Interviewer: The target is an N-acetyltransferase domain-containing protein from Gelatoporiaceae: MSDEDRFKAYQEFRAERVAGLPDSLKPQKPPHSLALARQTPALPKLERILRAPYSFEPLPPRLHYGYPITVDRLQELALGLGYTPEVPMRSDLKAVAKVMNHIMGEVIEHPADLKLVYCEDKLVGIISLCTNWAPSARWKEIGPKLKEYLGEIEDPKWYLDMDHWYWRSDL

The starting nanobody, numbered sequentially, is: EVQLVESGGGLVQTGDSLRLSCAASGSISDALFEAWFRQAPGKQRELVARVNIFGSTVYADFAKVRFTISRDTAKQTVYLQMSSLRPEDTAVYYCAVDSSFSQYWGQGTQVTVSS

The predicted pose of the binder on its target:
Amino acid sequence: MSDEDRFKAYQEFRAERVAGLPDSLKPQKPPHSLALARQTPALPKLERILRAPYSFEPLPPRLHYGYPITVDRLQELALGLGYTPEVPMRSDLKAVAKVMNHIMGEVIEHPADLKLVYCEDKLVGIISLCTNWAPSARWKEIGPKLKEYLGEIEDPKWYLDMDHWYWRSDL
Amino acid sequence: EVQLVESGGGLVQTGDSLRLSCAASGSISDALFEAWFRQAPGKQRELVARVNIFGSTVYADFAKVRFTISRDTAKQTVYLQMSSLRPEDTAVYYCAVDSSFSQYWGQGTQVTVSS
């Protein structure tokens, strides 16, 4: 049985859960085009089928829970923490580290990461609190803390990972 | 217009090391990552290594142990340090810079590894 046949059978087996997904996030072999993947909307909620399986099921695309962030915004946050720039912010990893250390150690008291994700046909940076591959038991707590710190109006959403944007049959 | 210029390629022996450089002739204010790709004759271009604006790196499986990507932010230069080179590393190596919507490519530098 080909991988295409296995994914077709999986999609039929999970048809109810699949029907609500954006086309780019539906299980398929061969993968959807990167152009379609780039158009994946941010998801307010993580659908159950997108959670990492226990075993033997296809691995879903990776999604990050968090807030998009720009280099300019990171520099602004660093300045607010008393950082004095030595180099331009785009290349100033000390400013980035100062902000992330503050967020992880004082704002949310939890690991976080800076990654690249797709958002509205753009590649953007994200402060990632967790992923569907490595979920956090504290997501209900740390989301509101980061929201308040960043001054965001909406709750965090799930964004498609730049590199792991397609379904896989192997890990 | 921004141009990317690769340098450091050449003919080397199996087991040798080589350092590739990629310099930008202008500023790409919204760049999100710099990368090295390679393309052997008759094969598809493939990612070798990438570093994003946050300093995070990604390597192809064949490169994880033997190759290192690094960035000199003051010089706007990206490097690929290649060690323990093998004949299968023979390819044209391209540097790329990606922004939100645009991708910039260099013309490539040939690396040839003889047995």
């Amino acid at each position: 049985m080909s991988d295409e046949d296995r994914f077709k059978a999986y999609q039929e087996f999970r048809a109810e859960r699949v029907a609500g997904l954006p086309d780019s996030l539906k299980p398929q072999k061969p993968p959807h085009s990167l152009a379609l993947a780039r158009q994946t909307p941010a998801l307010p909620k993580l659908e159950r089928i997108l959670r990492a399986p226990y075993s033997f099921e296809p691995l879903p695309p990776r999604l990050h829970y968090g807030y998009p962030i720009t280099v300019d915004r990171l520099q602004e946050l660093a300045l607010g923490l008393g950082y004095t720039p030595e180099v331009p912010m785009r290349s100033d990893l000390k400013a980035v580290a100062k902000v992330m250390n503050h967020i992880m150690g004082e704002v949310i008291e939890h690991p976080a990461d800076l990654k690249l994700v797709y958002c509205e046909d753009k590649l953007v940076g994200i402060i990632s609190l967790c992923t569907n591959w490595a979920p956090s038991a504290r997501w209900k707590e740390i989301g509101p803390k980061l929201k308040e710190y960043l001054g965001e109006i909406e709750d965090p959403k799930w964004y498609l990972d730049m590199d792991h944007w397609y379904w896989r049959s192997d890990l | 217009e921004v141009q990317l210029v690769e340098s450091g390629g050449g003919l080397v022996q199996t087991g040798d090391s080589l350092r590739l450089s990629c310099a930008a002739s202008g500023s790409i204010s919204d760049a999100l990552f710099e990368a090295w790709f390679r393309q052997a004759p008759g094969k598809q271009r493939e990612l070798v290594a990438r570093v994003n604006i946050f300093g995070s790196t990604v390597y192809a499986d064949f490169a994880k142990v033997r190759f290192t990507i690094s960035r000199d932010t003051a010089k706007q230069t990206v490097y690929l340090q290649m060690s323990s080179l093998r004949p299968e590393d023979t390819a044209v190596y391209y540097c790329a810079v990606d922004s939100s919507f645009s991708q910039y490519w260099g013309q490539g530098t040939q690396v040839t590894v003889s047995s």

Designer: All structures and outcomes here are computed, and every verdict on binding rests on a predicted interface score, with nothing measured.

Interviewer: What does R50F do in the binder's CDR2?

Designer: R50 packs against the target's M162 and forms a salt bridge with its D163. The variant is far inferior by the score and has no reliable pose. Phenylalanine could cover methionine but cannot pair with aspartate, which probably matters.

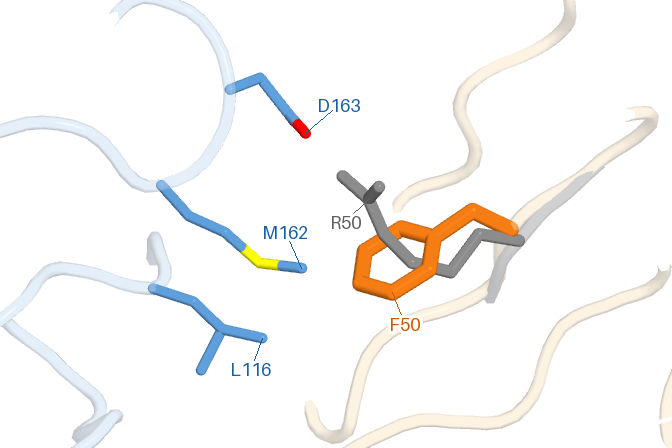
R50F overlaid on the parent's pose near target L116, M162 and D163, with the old side chain gray, the new one orange and target residues blue. Only one of the repeated predictions is pictured each time, with dashes for its possible hydrogen bonds; the text goes by what most predictions agree on, which may be fewer bonds.

Interviewer: And L32I in CDR1 with F54L in CDR2?

Designer: L32 rests on target L116 and L123, and F54 on target L74, L114 and G125. The score rates this variant inferior to the parent, and its placement is uncertain. Both replacements stay hydrophobic, so shape may matter at either site.

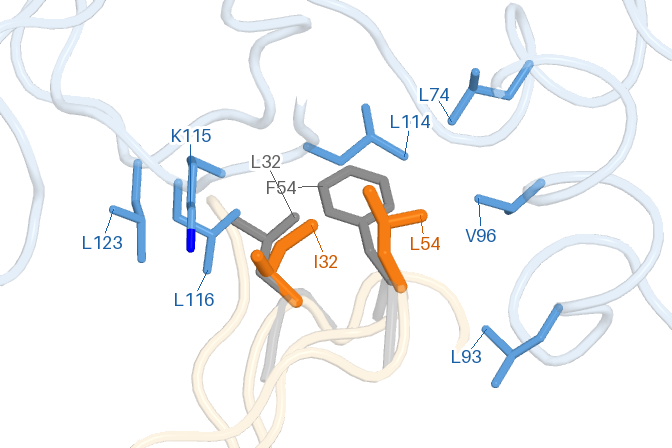
L32I and F54L overlaid on the parent's pose near target L74, L114, L116 and L123.

Interviewer: How about R50Y with S56V?

Designer: R50 holds target M162 and D163, while S56 only grazes target K115. The pair is far inferior by the score, without a dependable pose. Tyrosine also lacks the positive charge, though valine may share the blame.

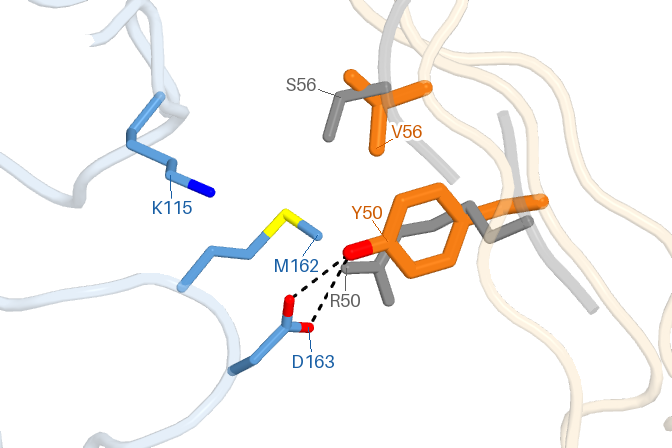
R50Y and S56V with target K115, M162 and D163.

Interviewer: What about E34L with F54R?

Designer: E34, in CDR1, has no stable target contact in this parent, and F54 lies on the target's leucine-rich patch. By the score the variant is far inferior, and it finds no clear position. Burying a charge among leucines is likely costly, but E34L may contribute.

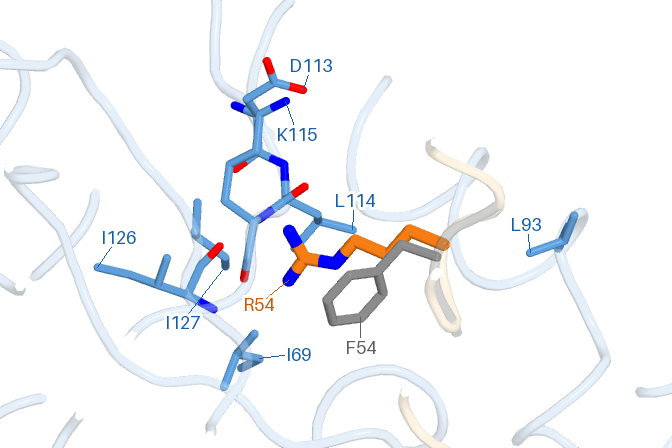
F54R overlaid on the parent's pose near target L93, L114 and K115.

Interviewer: And F54M with G55S?

Designer: F54 spans target L74, in a helix, and L114 and G125, in strands; G55 brushes target L93. This comes out far inferior by the score, with uncertain docking. Flexible methionine may replace a flat ring poorly, or the loop may need glycine's backbone freedom.

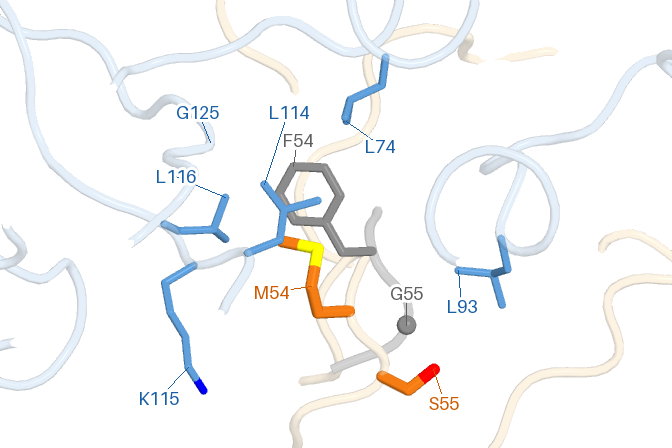
F54M and G55S with target L74, L93, L114 and G125.

Interviewer: What happens with R50E?

Designer: It replaces the arginine that touches target M162 and D163. The score marks it far inferior, and no trustworthy pose emerges. Glutamate would presumably repel the aspartate that arginine attracts.

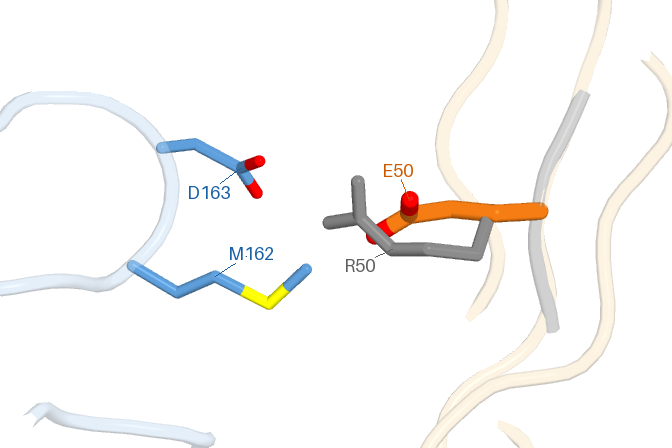
R50E overlaid on the parent's pose beside target M162 and D163.

Interviewer: And R50V with S56K?

Designer: Again R50 starts against target M162 and D163, and S56 just reaches target K115. The variant is far inferior by the score and cannot be placed with confidence. Valine offers neither reach nor charge, and the new lysine might also repel K115.

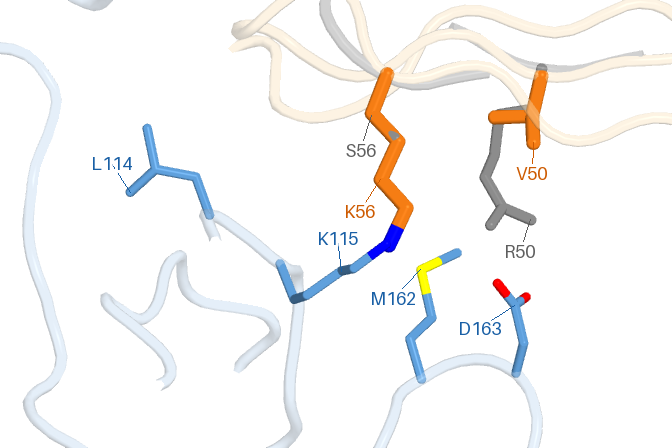
R50V and S56K overlaid on the parent's pose near target K115, M162 and D163.

Interviewer: What does S99F do in CDR3?

Designer: S99 makes no lasting contact with the target. The variant is superior by the score and becomes the parent. F99 makes none either, but the binder's neighboring S100 gains a backbone-to-backbone hydrogen bond with target L123. The ring may act indirectly, settling the loop against that strand.

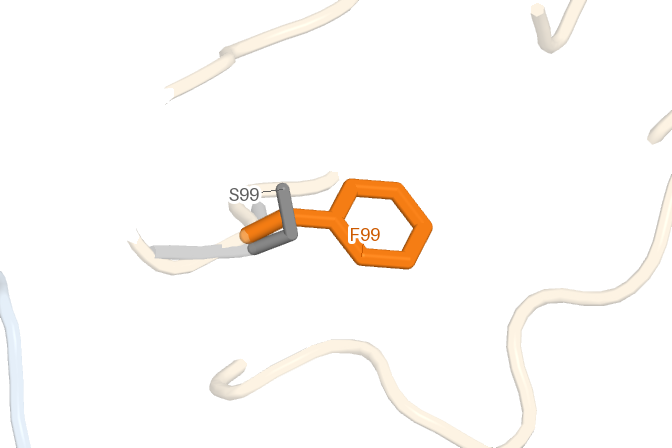
S99F, with no target residue close enough to be drawn.

Interviewer: How about S29D in CDR1 with I53V in CDR2?

Designer: S29 lightly touches target R90, and I53 packs on target V71. Together the mutations are superior by the score, so both carry forward. D29 packs against R90 and hydrogen-bonds to it through its backbone, while V53 keeps the V71 contact. A closer hold on R90 may explain the gain, but neither mutation is isolated.

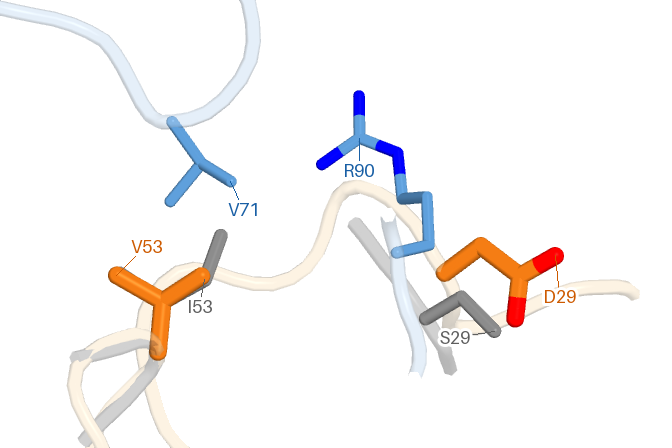
S29D and I53V with target V71 and R90.

Interviewer: And I28T with N52E?

Designer: I28, in CDR1, has no consistent target contact, and N52, in CDR2, leans on target L116. The score finds this variant superior, making it the new parent. T28 adds a backbone hydrogen bond to target R90. E52 stays on L116 but brings a like charge near target D163. The extra bond may outweigh that repulsion, though the credit cannot be divided.

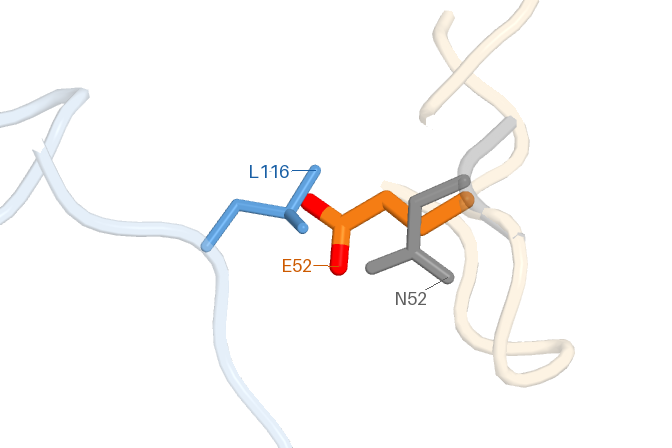
N52E with target L116.

Interviewer: What about reverting with D29S?

Designer: D29 hydrogen-bonds to target R90 through its backbone. The variant is about level by the score, so the parent keeps D29. Serine makes the same bond, suggesting that the negative charge adds little here.

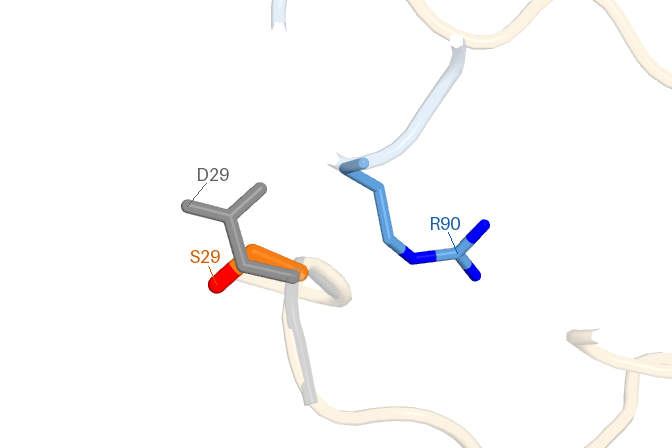
D29S with target R90.

Interviewer: And D98T in CDR3?

Designer: D98 barely reaches target L123. The score is essentially unchanged, and the parent stays. Threonine's contact is equally faint, so there is probably little to gain or lose.

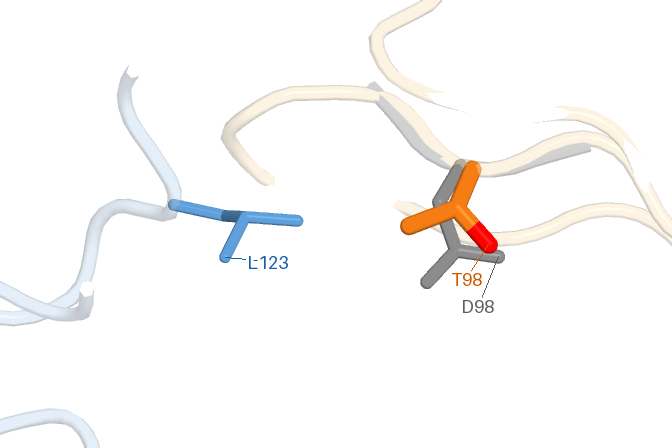
D98T with target L123.

Interviewer: How does E34Y with R50Y fare?

Designer: In the current parent, E34 forms a salt bridge with target R90, while R50 still meets target M162 and D163. The variant proves far inferior by the score, with no convincing pose. It removes two charge pairs at once, so the importance of E34 alone remains open.

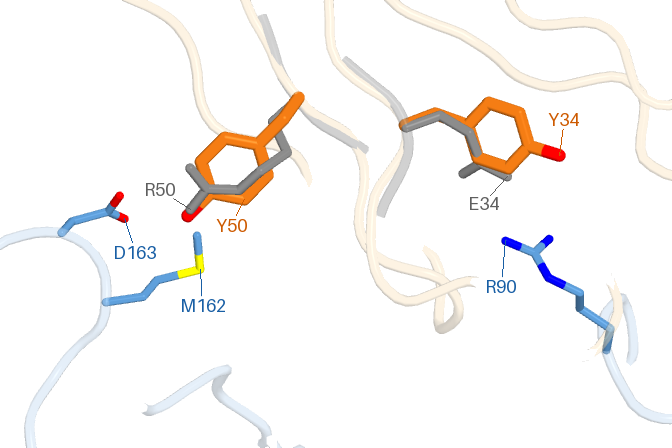
E34Y and R50Y overlaid on the parent's pose near target R90, M162 and D163.

Interviewer: And F54N with G55Y?

Designer: F54 now touches target V71 as well as L74, L114 and G125, and G55 skims target L93. By the score, this pair is far inferior, and the pose is unresolved. Small, polar asparagine would cover the patch poorly, and tyrosine may crowd the loop.

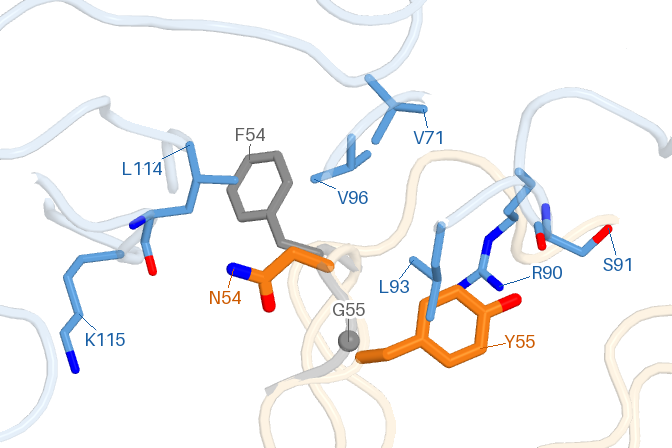
F54N and G55Y overlaid on the parent's pose near target V71, L93 and L114.

Interviewer: What about F54I alone?

Designer: It replaces the ring on that same hydrophobic patch. The result is far inferior by the score, with no secure placement. This isolates position 54 and suggests that being hydrophobic is not enough. The ring's breadth probably counts, particularly over target G125, where the absence of a side chain leaves a flat surface.

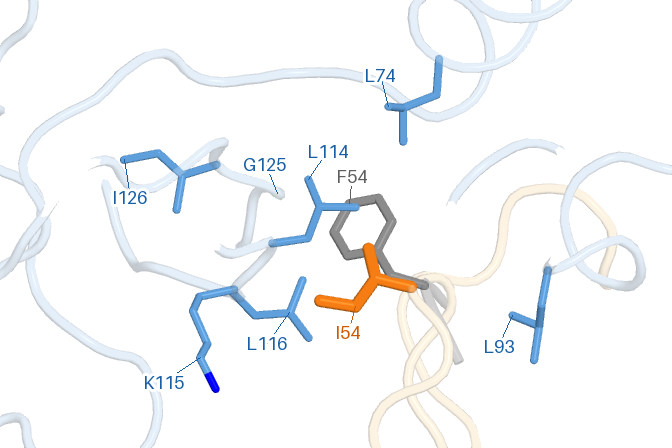
F54I with target L74, L114 and G125.

Interviewer: And E34D with F54E?

Designer: E34 pairs with target R90, and F54 covers target V71, L74, L114 and G125. The score puts the variant far below the parent, and the docking is unreliable. Glutamate likely suits that nonpolar surface badly, and the shorter aspartate may not reach R90.

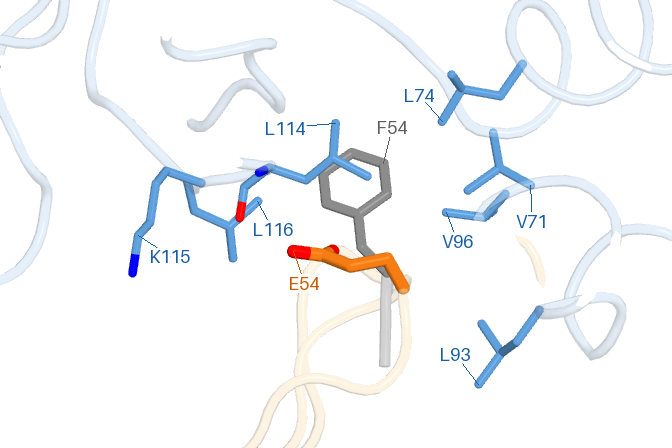
F54E overlaid on the parent's pose near target V71, L74 and L114.

Interviewer: What does D29R do?

Designer: D29 has its backbone bond to target R90. The variant is comparable by the score, and the parent is retained. R29 packs on R90 and forms a salt bridge with target D72, while the binder's A31 gains a backbone hydrogen bond to R90. The contacts do not explain why these additions bring no gain, but the position evidently tolerates either charge.

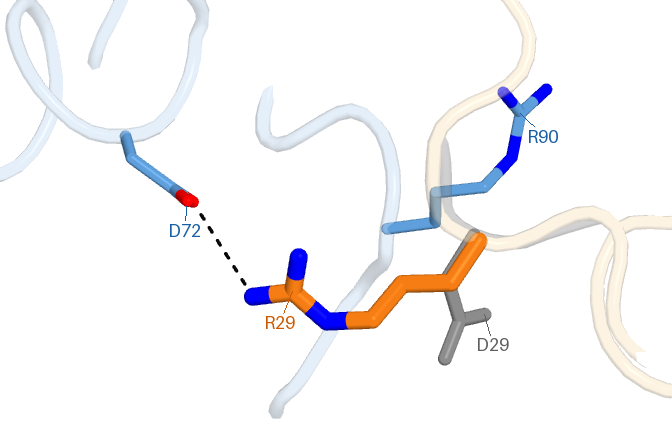
D29R with target D72 and R90.

Interviewer: And E52Y with S100Y?

Designer: E52 sits on target L116, near D163. S100 hydrogen-bonds to the backbone of target L123 through both its own backbone and its side chain. The variant is far inferior by the score and lacks a credible pose. Tyrosine probably cannot mimic serine's short-range bond, and bulk at either site could obstruct docking.

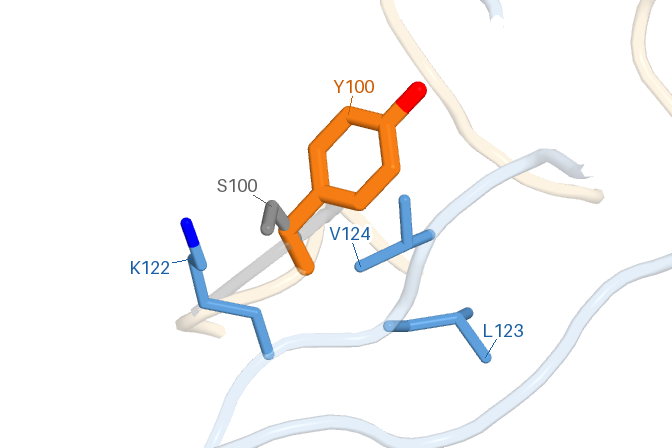
S100Y overlaid on the parent's pose near target K122, L123 and V124.

Interviewer: Which design is best overall?

Designer: The one carrying I28T, S29D, N52E, I53V and S99F. It is far superior to the start by the score, with a confidently predicted interface: EVQLVESGGGLVQTGDSLRLSCAASGSTDDALFEAWFRQAPGKQRELVARVEVFGSTVYADFAKVRFTISRDTAKQTVYLQMSSLRPEDTAVYYCAVDFSFSQYWGQGTQVTVSS

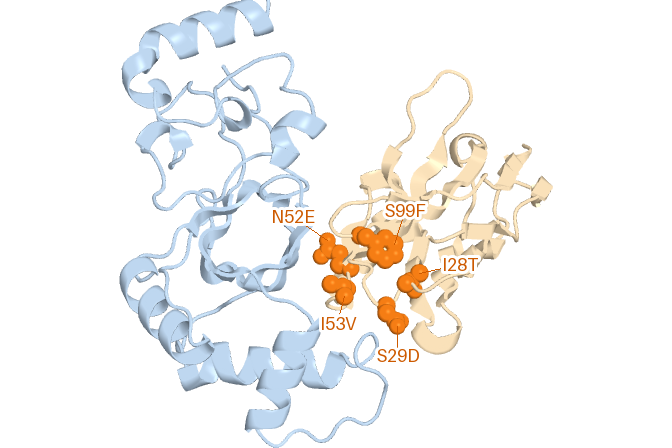
The whole final complex, with the target pale blue, the binder pale orange and side chains that differ from the start as orange spheres.

Interviewer: What does this target want from a binder?

Designer: The predictions favor two CDR2 anchors, each supported by single mutations: phenylalanine at 54 on the target's V71, L74, L114 and G125, and arginine at 50 against its M162 and D163. Around them, the binder's L32 and F33 cover target L116 and L123, V53 meets target V71, and F101 packs on target K122, though their individual contributions are untested.

They also favor backbone hydrogen bonds on either side. A small serine at 100 bonds to target L123, apparently helped by phenylalanine at 99. The binder's 28 and 29 hold target R90, which also pairs with the binder's E34. Position 29 accepts aspartate, serine or arginine, and 98 accepts aspartate or threonine.

The predictions argue against removing the positive charge at 50 or swapping the ring at 54 for an aliphatic, polar or charged side chain. Bulk at 52, 55 or 100 is suspect too, although that evidence comes only from paired mutations.